Reshaping a nanobody against a Campylobacter repeat protein

The target is a tetratricopeptide repeat protein from Campylobacter, or possibly one domain of it. The binding site runs across several helices and their connecting loops, mixing tyrosines, leucines and valines with polar and charged side chains.

Target sequence: QKACDGGNALGCYNLGVLYAKGQGVRQDYQKAAQLYQKACDGGNALGCYNLGVLYAKGQGVRQDYQKAAQLYQKACDGGNAVGCYNLGVLYKNSQSFSTAKQYYGKACDLGLQLGCDGYRKLNERGVN

Starting nanobody (VHH), 117 residues: QVQLVESGGGLVQPGGSLRLSCAASRSIIDFDLVGWYRQAPGKERESVASHITFGLTDYADSVKGRFTISRDNAKNTVYLQMNSLKPEDTAVYYCTTVSAATNRESWGQGTQVTVSS

In silico complex, binder last:
Amino acid sequence: QKACDGGNALGCYNLGVLYAKGQGVRQDYQKAAQLYQKACDGGNALGCYNLGVLYAKGQGVRQDYQKAAQLYQKACDGGNAVGCYNLGVLYKNSQSFSTAKQYYGKACDLGLQLGCDGYRKLNERGVN
Amino acid sequence: QVQLVESGGGLVQPGGSLRLSCAASRSIIDFDLVGWYRQAPGKERESVASHITFGLTDYADSVKGRFTISRDNAKNTVYLQMNSLKPEDTAVYYCTTVSAATNRESWGQGTQVTVSS
Repeated sequence: QKACDGGNALGCYNLGVLYAKGQGVRQDYQKAAQLYQKACDGGNALGCYNLGVLYAKGQGVRQDYQKAAQLYQKACDGGNAVGCYNLGVLYKNSQSFSTAKQYYGKACDLGLQLGCDGYRKLNERGVN
Repeated sequence: QVQLVESGGGLVQPGGSLRLSCAASRSIIDFDLVGWYRQAPGKERESVASHITFGLTDYADSVKGRFTISRDNAKNTVYLQMNSLKPEDTAVYYCTTVSAATNRESWGQGTQVTVSS
């Protein structure tokens, strides 16, 4: 609790994880979402990513795929390769293939082989 | 670091079914992406199926409608149910996991699936 006071993004992220998993505290997704929001606002990419997951699942917040995509974008910009990959999947599923290829490429650049494979498959299909 | 062990492969006739299992050495609830890849002789590895943290799945076009990925967090196991198998599905199948916290992929050693009449 005190590690999150004063806007410490890493502390808020860590406390959010404890509430999401119920480790040492009663599990509480609404509290986890609040803490992840503080972490994300403080520049913690994992906080943005985890909040995006809560919005995608509707855990502790009302399900909202558009909000989740926005949060994955922030996570991706902050260097979270899985956030980039998730955006690639979301755009591919909505048939926005050029955008999907871009995000798979970002995931690849960040070291995620699944991103490299996604990029290659779209490139082979002639997607620019 | 997680260790992944695939099982359930084998020889099967066209039209048959197999269920692959991937046992993890620690809880898979901490992994944000789990997936299956395959590599046939002389071909590049390809993604077969992936299951991301909120239940969205992605399948290769060649397996849609025939394969289903799932996970059982309580058993630390990822599954691939393969139905209506074709000779083209012959490959070594690899289980993968990814942690968003580390951006790290982990891979198993693979299990052979052979579809032959």

Residues are numbered sequentially along each chain, not by an antibody scheme. All structures and binding effects here are computed predictions, and none is a laboratory measurement. Each trial is compared with the parent sequence, meaning the best design so far, and substitutions are carried forward only when they improve on it.

1. If only improvements are worth keeping, does the pairing of aspartate in place of Phe54 and isoleucine in place of Ser99 qualify? It does; predicted binding goes up, and both are carried forward. In CDR2, Phe54 lies against the target's Ala56, Lys57 and Tyr72. Aspartate keeps Ala56, lets go of Lys57 and hydrogen-bonds to Tyr72, whose hydroxyl suits a carboxylate. In CDR3, Ser99 only grazes the target's Val82, and isoleucine finds no lasting partner. This trial alone cannot divide the credit.

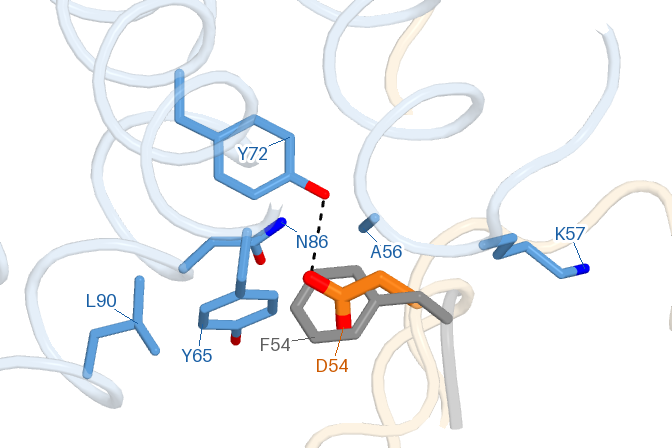
Aspartate in place of Phe54 near the target's Ala56, Lys57 and Tyr72, with the old side chain gray, the new one orange and target residues blue. The close-ups each come from a single predicted structure, whose polar contacts are dashed; the discussion ignores those that don't recur across predictions.

2. Does phenylalanine in place of Ala100 reduce affinity? Yes, predicted affinity falls sharply. This CDR3 alanine nestles against the target's Tyr49 and Val82 while its backbone hydrogen-bonds to Asn80. The variant has no reliable modelled pose, so a poor fit for the nonpolar ring is only a guess.

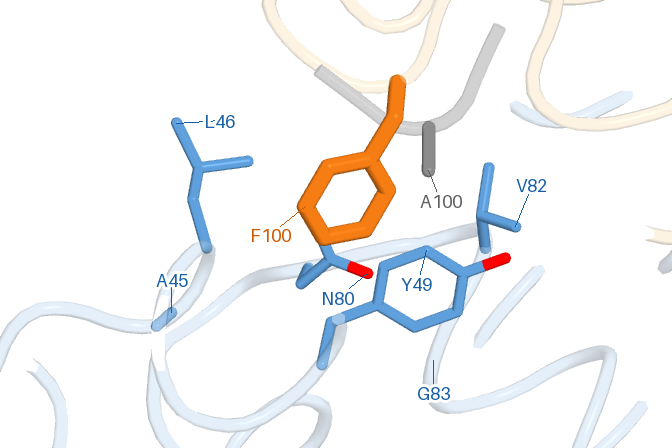
Phenylalanine in place of Ala100, with the target's Tyr49, Asn80 and Val82.

3. What is the verdict on isoleucine in place of Leu33? Favourable: predicted binding improves, and the substitution joins the parent sequence. In CDR1, leucine touches the target's Tyr85 and Leu114. Isoleucine keeps both and adds Val82, so branching nearer the backbone seems to suit this hydrophobic patch. The binder's Tyr37 also trades the target's Asp117 for a hydrogen bond to the Leu114 backbone, while the binder's Ser47 takes up Asp117.

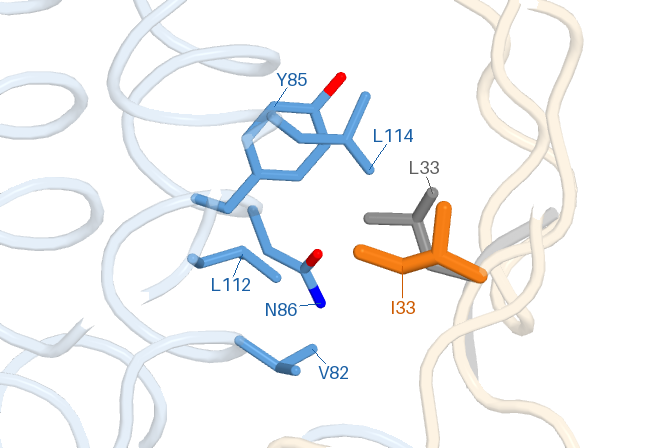
Isoleucine in place of Leu33, with the target's Val82, Tyr85 and Leu114.

4. Is it good or bad for binding to put tyrosine in place of Asp32 and isoleucine in place of Val98? Bad, the prediction says. Asp32 in CDR1 rests against the target's Tyr49 and hydrogen-bonds to it, whereas tyrosine makes no steady contact. In CDR3, Ile98 keeps valine's contact with the target's Leu112 and adds Leu114, which the binder's Ile33 loses. Either substitution could be responsible.

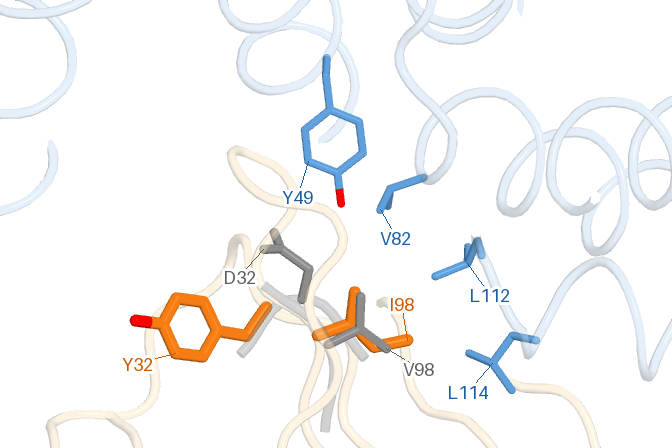
Tyrosine in place of Asp32 and isoleucine in place of Val98, with the target's Tyr49, Val82, Leu112 and Leu114.

5. With phenylalanine in place of both Ala100 and Asn103, does the nanobody bind more tightly or more loosely? Far more loosely, by prediction. In the parent sequence, Ala100 meets the target's Tyr49 and Val82, and Asn103, also in CDR3, meets Ala81. The variant settles into no trustworthy pose, echoing the result for Phe100 alone.

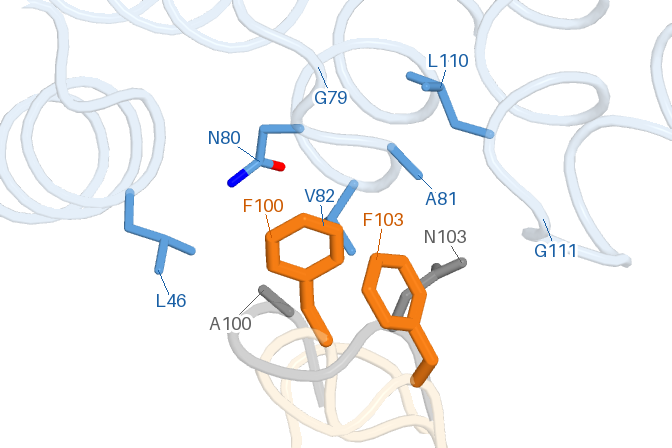
Phenylalanine in place of Ala100 and Asn103, with the target's Asn80, Ala81 and Val82.

6. Is a variant with lysine in place of Asp32 and phenylalanine in place of Asn103 predicted to be the better binder? No, it is predicted to be much worse. Lysine reverses the charge and abandons the target's Tyr49, instead hydrogen-bonding to Asn50 and touching Val82. Phe103 spreads from the target's Ala81 onto Asn80 and Val82. These new contacts apparently do not make up for what is lost.

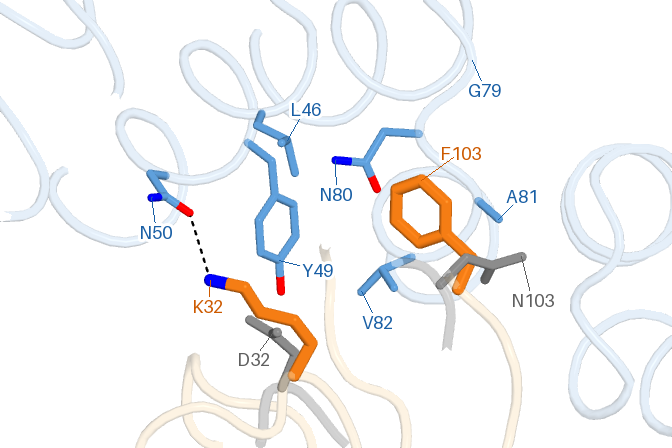
Lysine in place of Asp32 and phenylalanine in place of Asn103, with the target's Tyr49, Asn50, Asn80, Ala81 and Val82.

7. Does phenylalanine in place of Asn103, by itself, qualify as an improvement? It doesn't; predicted binding is about flat, and asparagine stays. The ring keeps the target's Ala81 and adds Asn80, with no evident benefit. That tolerance suggests the losses in trials 5 and 6 owe more to Phe100 and Lys32.

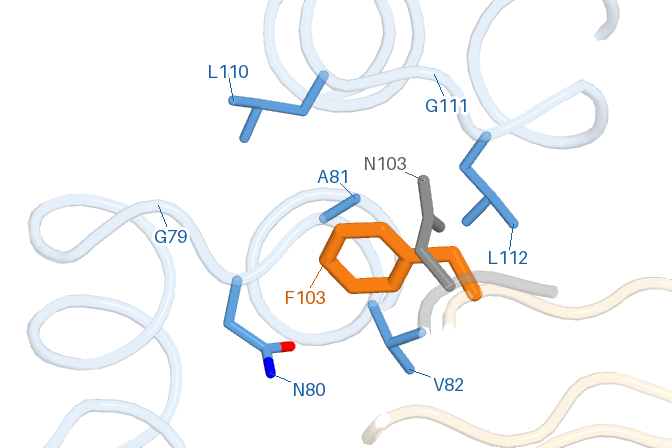
Phenylalanine in place of Asn103, with the target's Asn80 and Ala81.

8. Does tyrosine in place of Asp32, on its own, lower affinity? Yes, modelled affinity decreases. Both the hydrogen bond and the close fit with the target's Tyr49 disappear, and the ring finds nothing to replace them. A short carboxylate seems well placed to accept a hydrogen bond from that tyrosine.

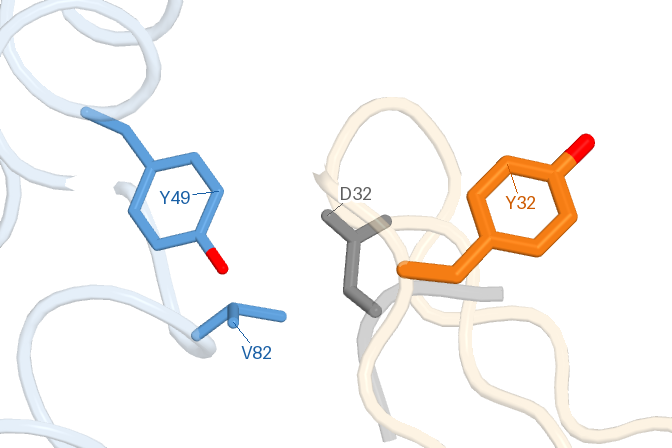
Tyrosine in place of Asp32, with the target's Tyr49 and Val82.

9. What is the verdict on glutamate in place of both Asp32 and Leu56? Strongly unfavourable, with much weaker predicted binding. Glu32 keeps the charge and still touches the target's Tyr49, but the longer side chain loses the hydrogen bond. In CDR2, Leu56 covers the target's Val89 and Leu90; glutamate keeps Leu90, drops Val89 and hydrogen-bonds to Asn93. A charge beside nonpolar residues may be costly, though the two effects cannot be separated.

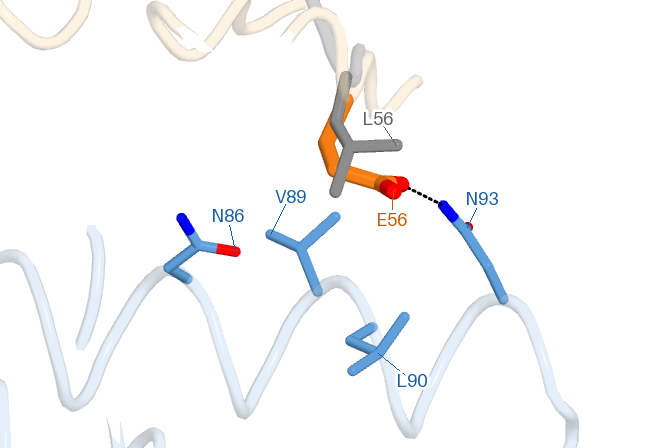
Glutamate in place of Leu56, with the target's Val89, Leu90 and Asn93.

10. Are histidine in place of Ala100 and phenylalanine in place of Glu105 good or bad for binding? Neither, according to the prediction, so neither is kept. Histidine retains the target's Tyr49 and Val82, reaches Leu46 and hydrogen-bonds to Asn50 and Asn80. In CDR3, Glu105 touches the target's Leu112 and Gln113 and hydrogen-bonds to the backbone of Gln113 and Leu114. Phenylalanine lies against those last two but cannot make the bonds. A gain may offset a loss, or both substitutions may be neutral.

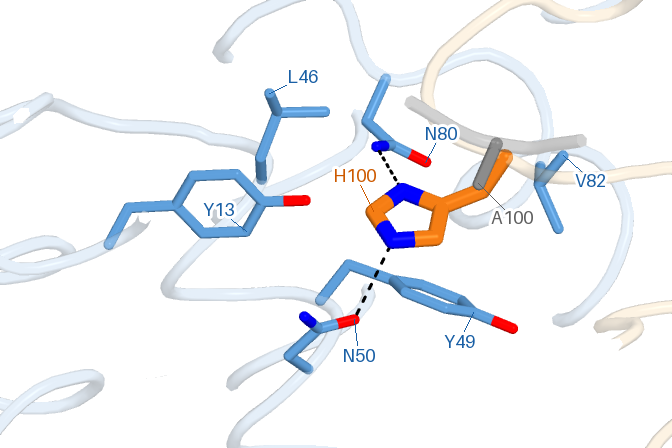
Histidine in place of Ala100, with the target's Leu46, Tyr49, Asn50, Asn80 and Val82.

11. Do leucine in place of Ile52 and asparagine in place of Tyr59 make binding tighter or looser? Tighter, in the model, and both enter the parent sequence. Leucine keeps isoleucine's contacts with the target's Tyr85 and Asn86 and extends to Val89. Also in CDR2, Tyr59 just brushes the target's Lys92, whereas Asn59 hydrogen-bonds to it through its backbone. Either could account for the gain.

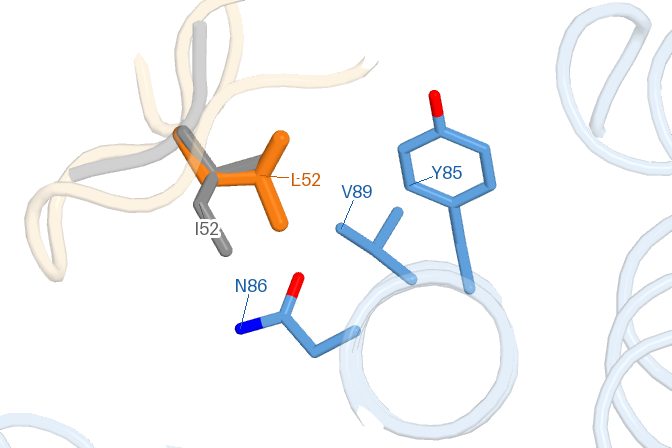
Leucine in place of Ile52, with the target's Tyr85, Asn86 and Val89.

12. Is threonine in place of Leu52 predicted to give the better binder? Yes, it is predicted better and is carried forward. The smaller residue loses the target's Val89 and only skims Tyr85 and Asn86, so its own contacts do not explain the gain. Elsewhere, the binder's Leu56 reaches the target's Asn86, and its Tyr37 and Asn103 hydrogen-bond to the target backbone at Gln113 and Gly79 respectively, although Asn59 loses its bond. Threonine may let the surrounding residues settle more favourably.

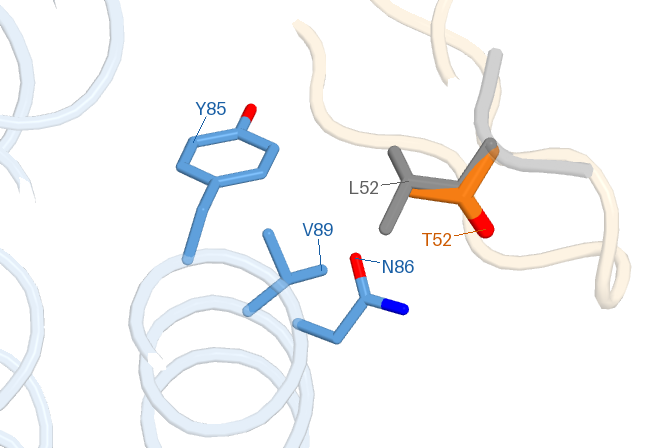
Threonine in place of Leu52, with the target's Tyr85, Asn86 and Val89.

13. Does phenylalanine in place of Asp54, restoring the original residue, earn a place? It doesn't; predicted binding drops steeply. The ring touches the target's Ala56, Tyr72 and Asn86 but cannot hydrogen-bond to Tyr72, and the binder's Leu56 loses Asn86. This isolates one substitution from trial 1, in a later background, and suggests that a small polar partner serves Tyr72 better than nonpolar bulk.

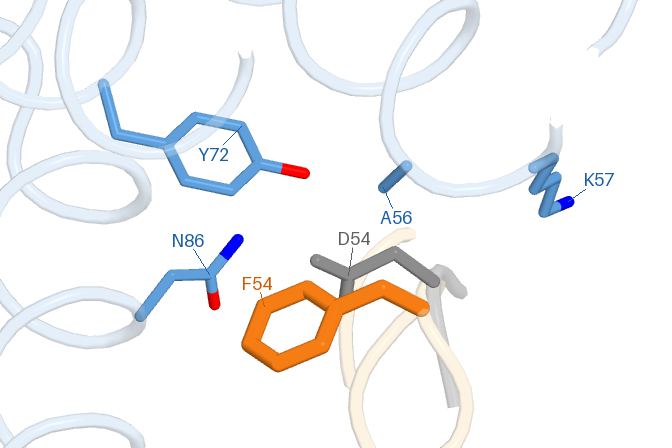
Phenylalanine in place of Asp54, with the target's Ala56, Tyr72 and Asn86.

14. Does isoleucine in place of Val98, alone, reduce affinity? Yes, computed affinity goes down. As in trial 4, it keeps the target's Leu112 and adds Leu114. However, the binder's Tyr37 loses its hydrogen bonds to the target backbone at Gln113 and Leu114, and the salt bridge from the binder's Glu44 to Arg120 breaks. The extra carbon may crowd an already filled patch.

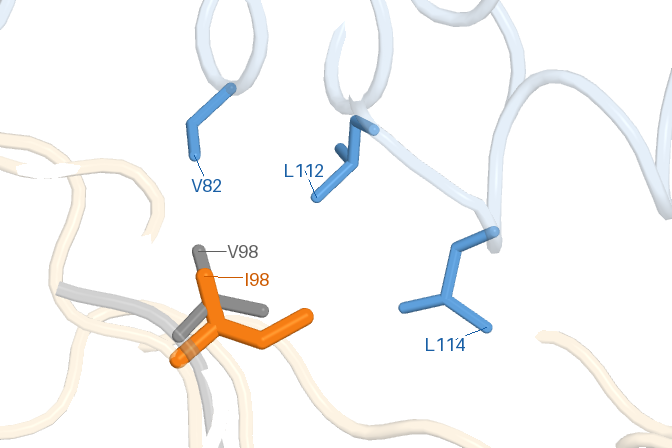
Isoleucine in place of Val98, with the target's Leu112 and Leu114.

15. What is the verdict on glutamate in place of Ala100? Very unfavourable: predicted binding is far weaker. Glutamate keeps the target's Tyr49, touches Leu46 and hydrogen-bonds to Tyr13, but gives up Val82 and the backbone bond to Asn80. Framework salt bridges to the target's Arg120 and Lys121 also vanish, suggesting that the disturbance spreads beyond the loop.

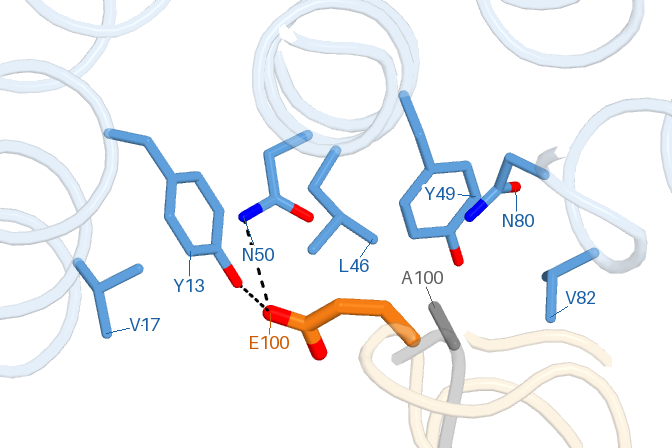
Glutamate in place of Ala100, with the target's Tyr13, Leu46, Tyr49, Asn80 and Val82.

16. Is tyrosine in place of Ala100 good or bad for binding? Very bad, as modelled. It reaches the target's Tyr13 and Leu46 but forfeits alanine's contacts with Tyr49, Asn80 and Val82. Size alone is an incomplete explanation, since histidine is tolerated alongside Phe105. Histidine keeps those original partners, which may be what matters.

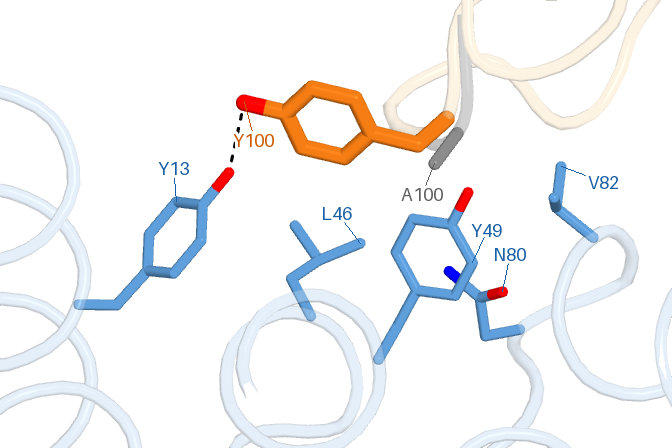
Tyrosine in place of Ala100, with the target's Tyr13, Leu46, Tyr49, Asn80 and Val82.

17. Does arginine in place of Ser50 make the nanobody bind more tightly or more loosely? More loosely, by prediction. This CDR2 serine hydrogen-bonds to the target's Tyr85. Arginine instead leans on Leu114, while the binder's Tyr37 loses that leucine and its bonds to the target backbone. The binder's Asp58 picks up Tyr85, but the long side chain appears to displace more than is recovered.

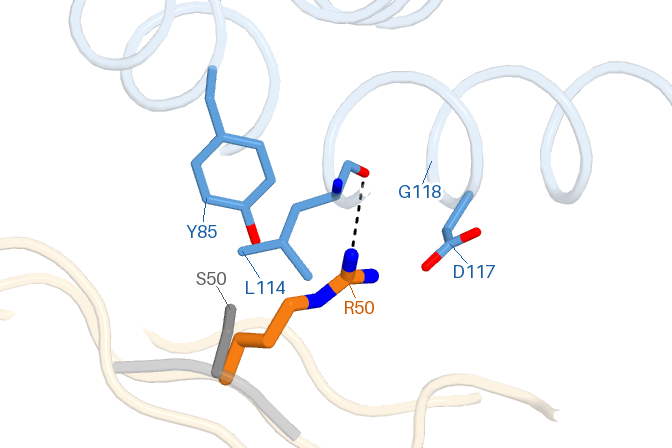
Arginine in place of Ser50, with the target's Tyr85 and Leu114.

The best design overall comes from trial 12, with Ile33, Thr52, Asp54, Asn59 and Ile99 replacing the starting residues. It is predicted to bind far better than the starting nanobody, with a confidently modelled interface.

Final sequence: QVQLVESGGGLVQPGGSLRLSCAASRSIIDFDIVGWYRQAPGKERESVASHTTDGLTDNADSVKGRFTISRDNAKNTVYLQMNSLKPEDTAVYYCTTVIAATNRESWGQGTQVTVSS

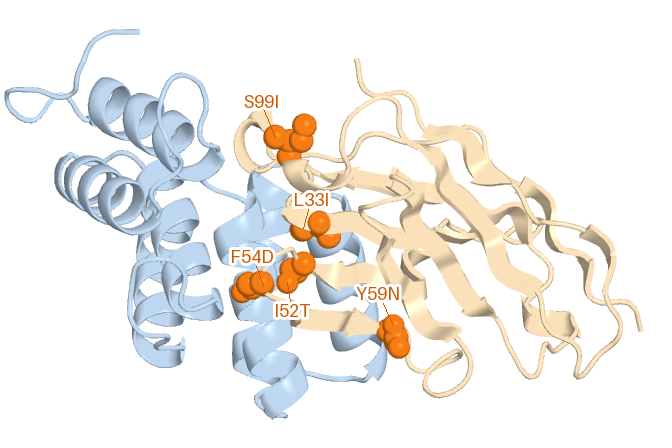
The whole final complex, with the target pale blue, the binder pale orange and side chains that differ from the start as orange spheres.

What, then, does this target want? The predictions favour short polar partners for its tyrosines: the binder's Asp32 for Tyr49, Ser50 for Tyr85 and Asp54 for Tyr72. Its nonpolar surface suits closely fitted aliphatic residues, with the binder's Ile33 against Val82, Tyr85 and Leu114, Val98 against Leu112, and probably Leu56 against Val89 and Leu90. Alanine suits binder position 100, beside the target's Tyr49 and Val82, and threonine is preferred to leucine at 52.

The modelled interface also includes hydrogen bonds from the binder's Tyr37 and Glu105 to the target backbone at Gln113 and Leu114. Acidic binder residues at 30, 44, 46, 58 and 61 pair with the target's Lys21, Arg120, Lys121, Lys92 and Arg125 respectively, though none is varied here.

On the binder, the predictions argue against replacing Asp32, against phenylalanine at 54, arginine at 50 and isoleucine at 98, and against phenylalanine, tyrosine or glutamate at 100. They favour preserving well-placed hydrogen bonds over adding bulk simply to touch more of the target.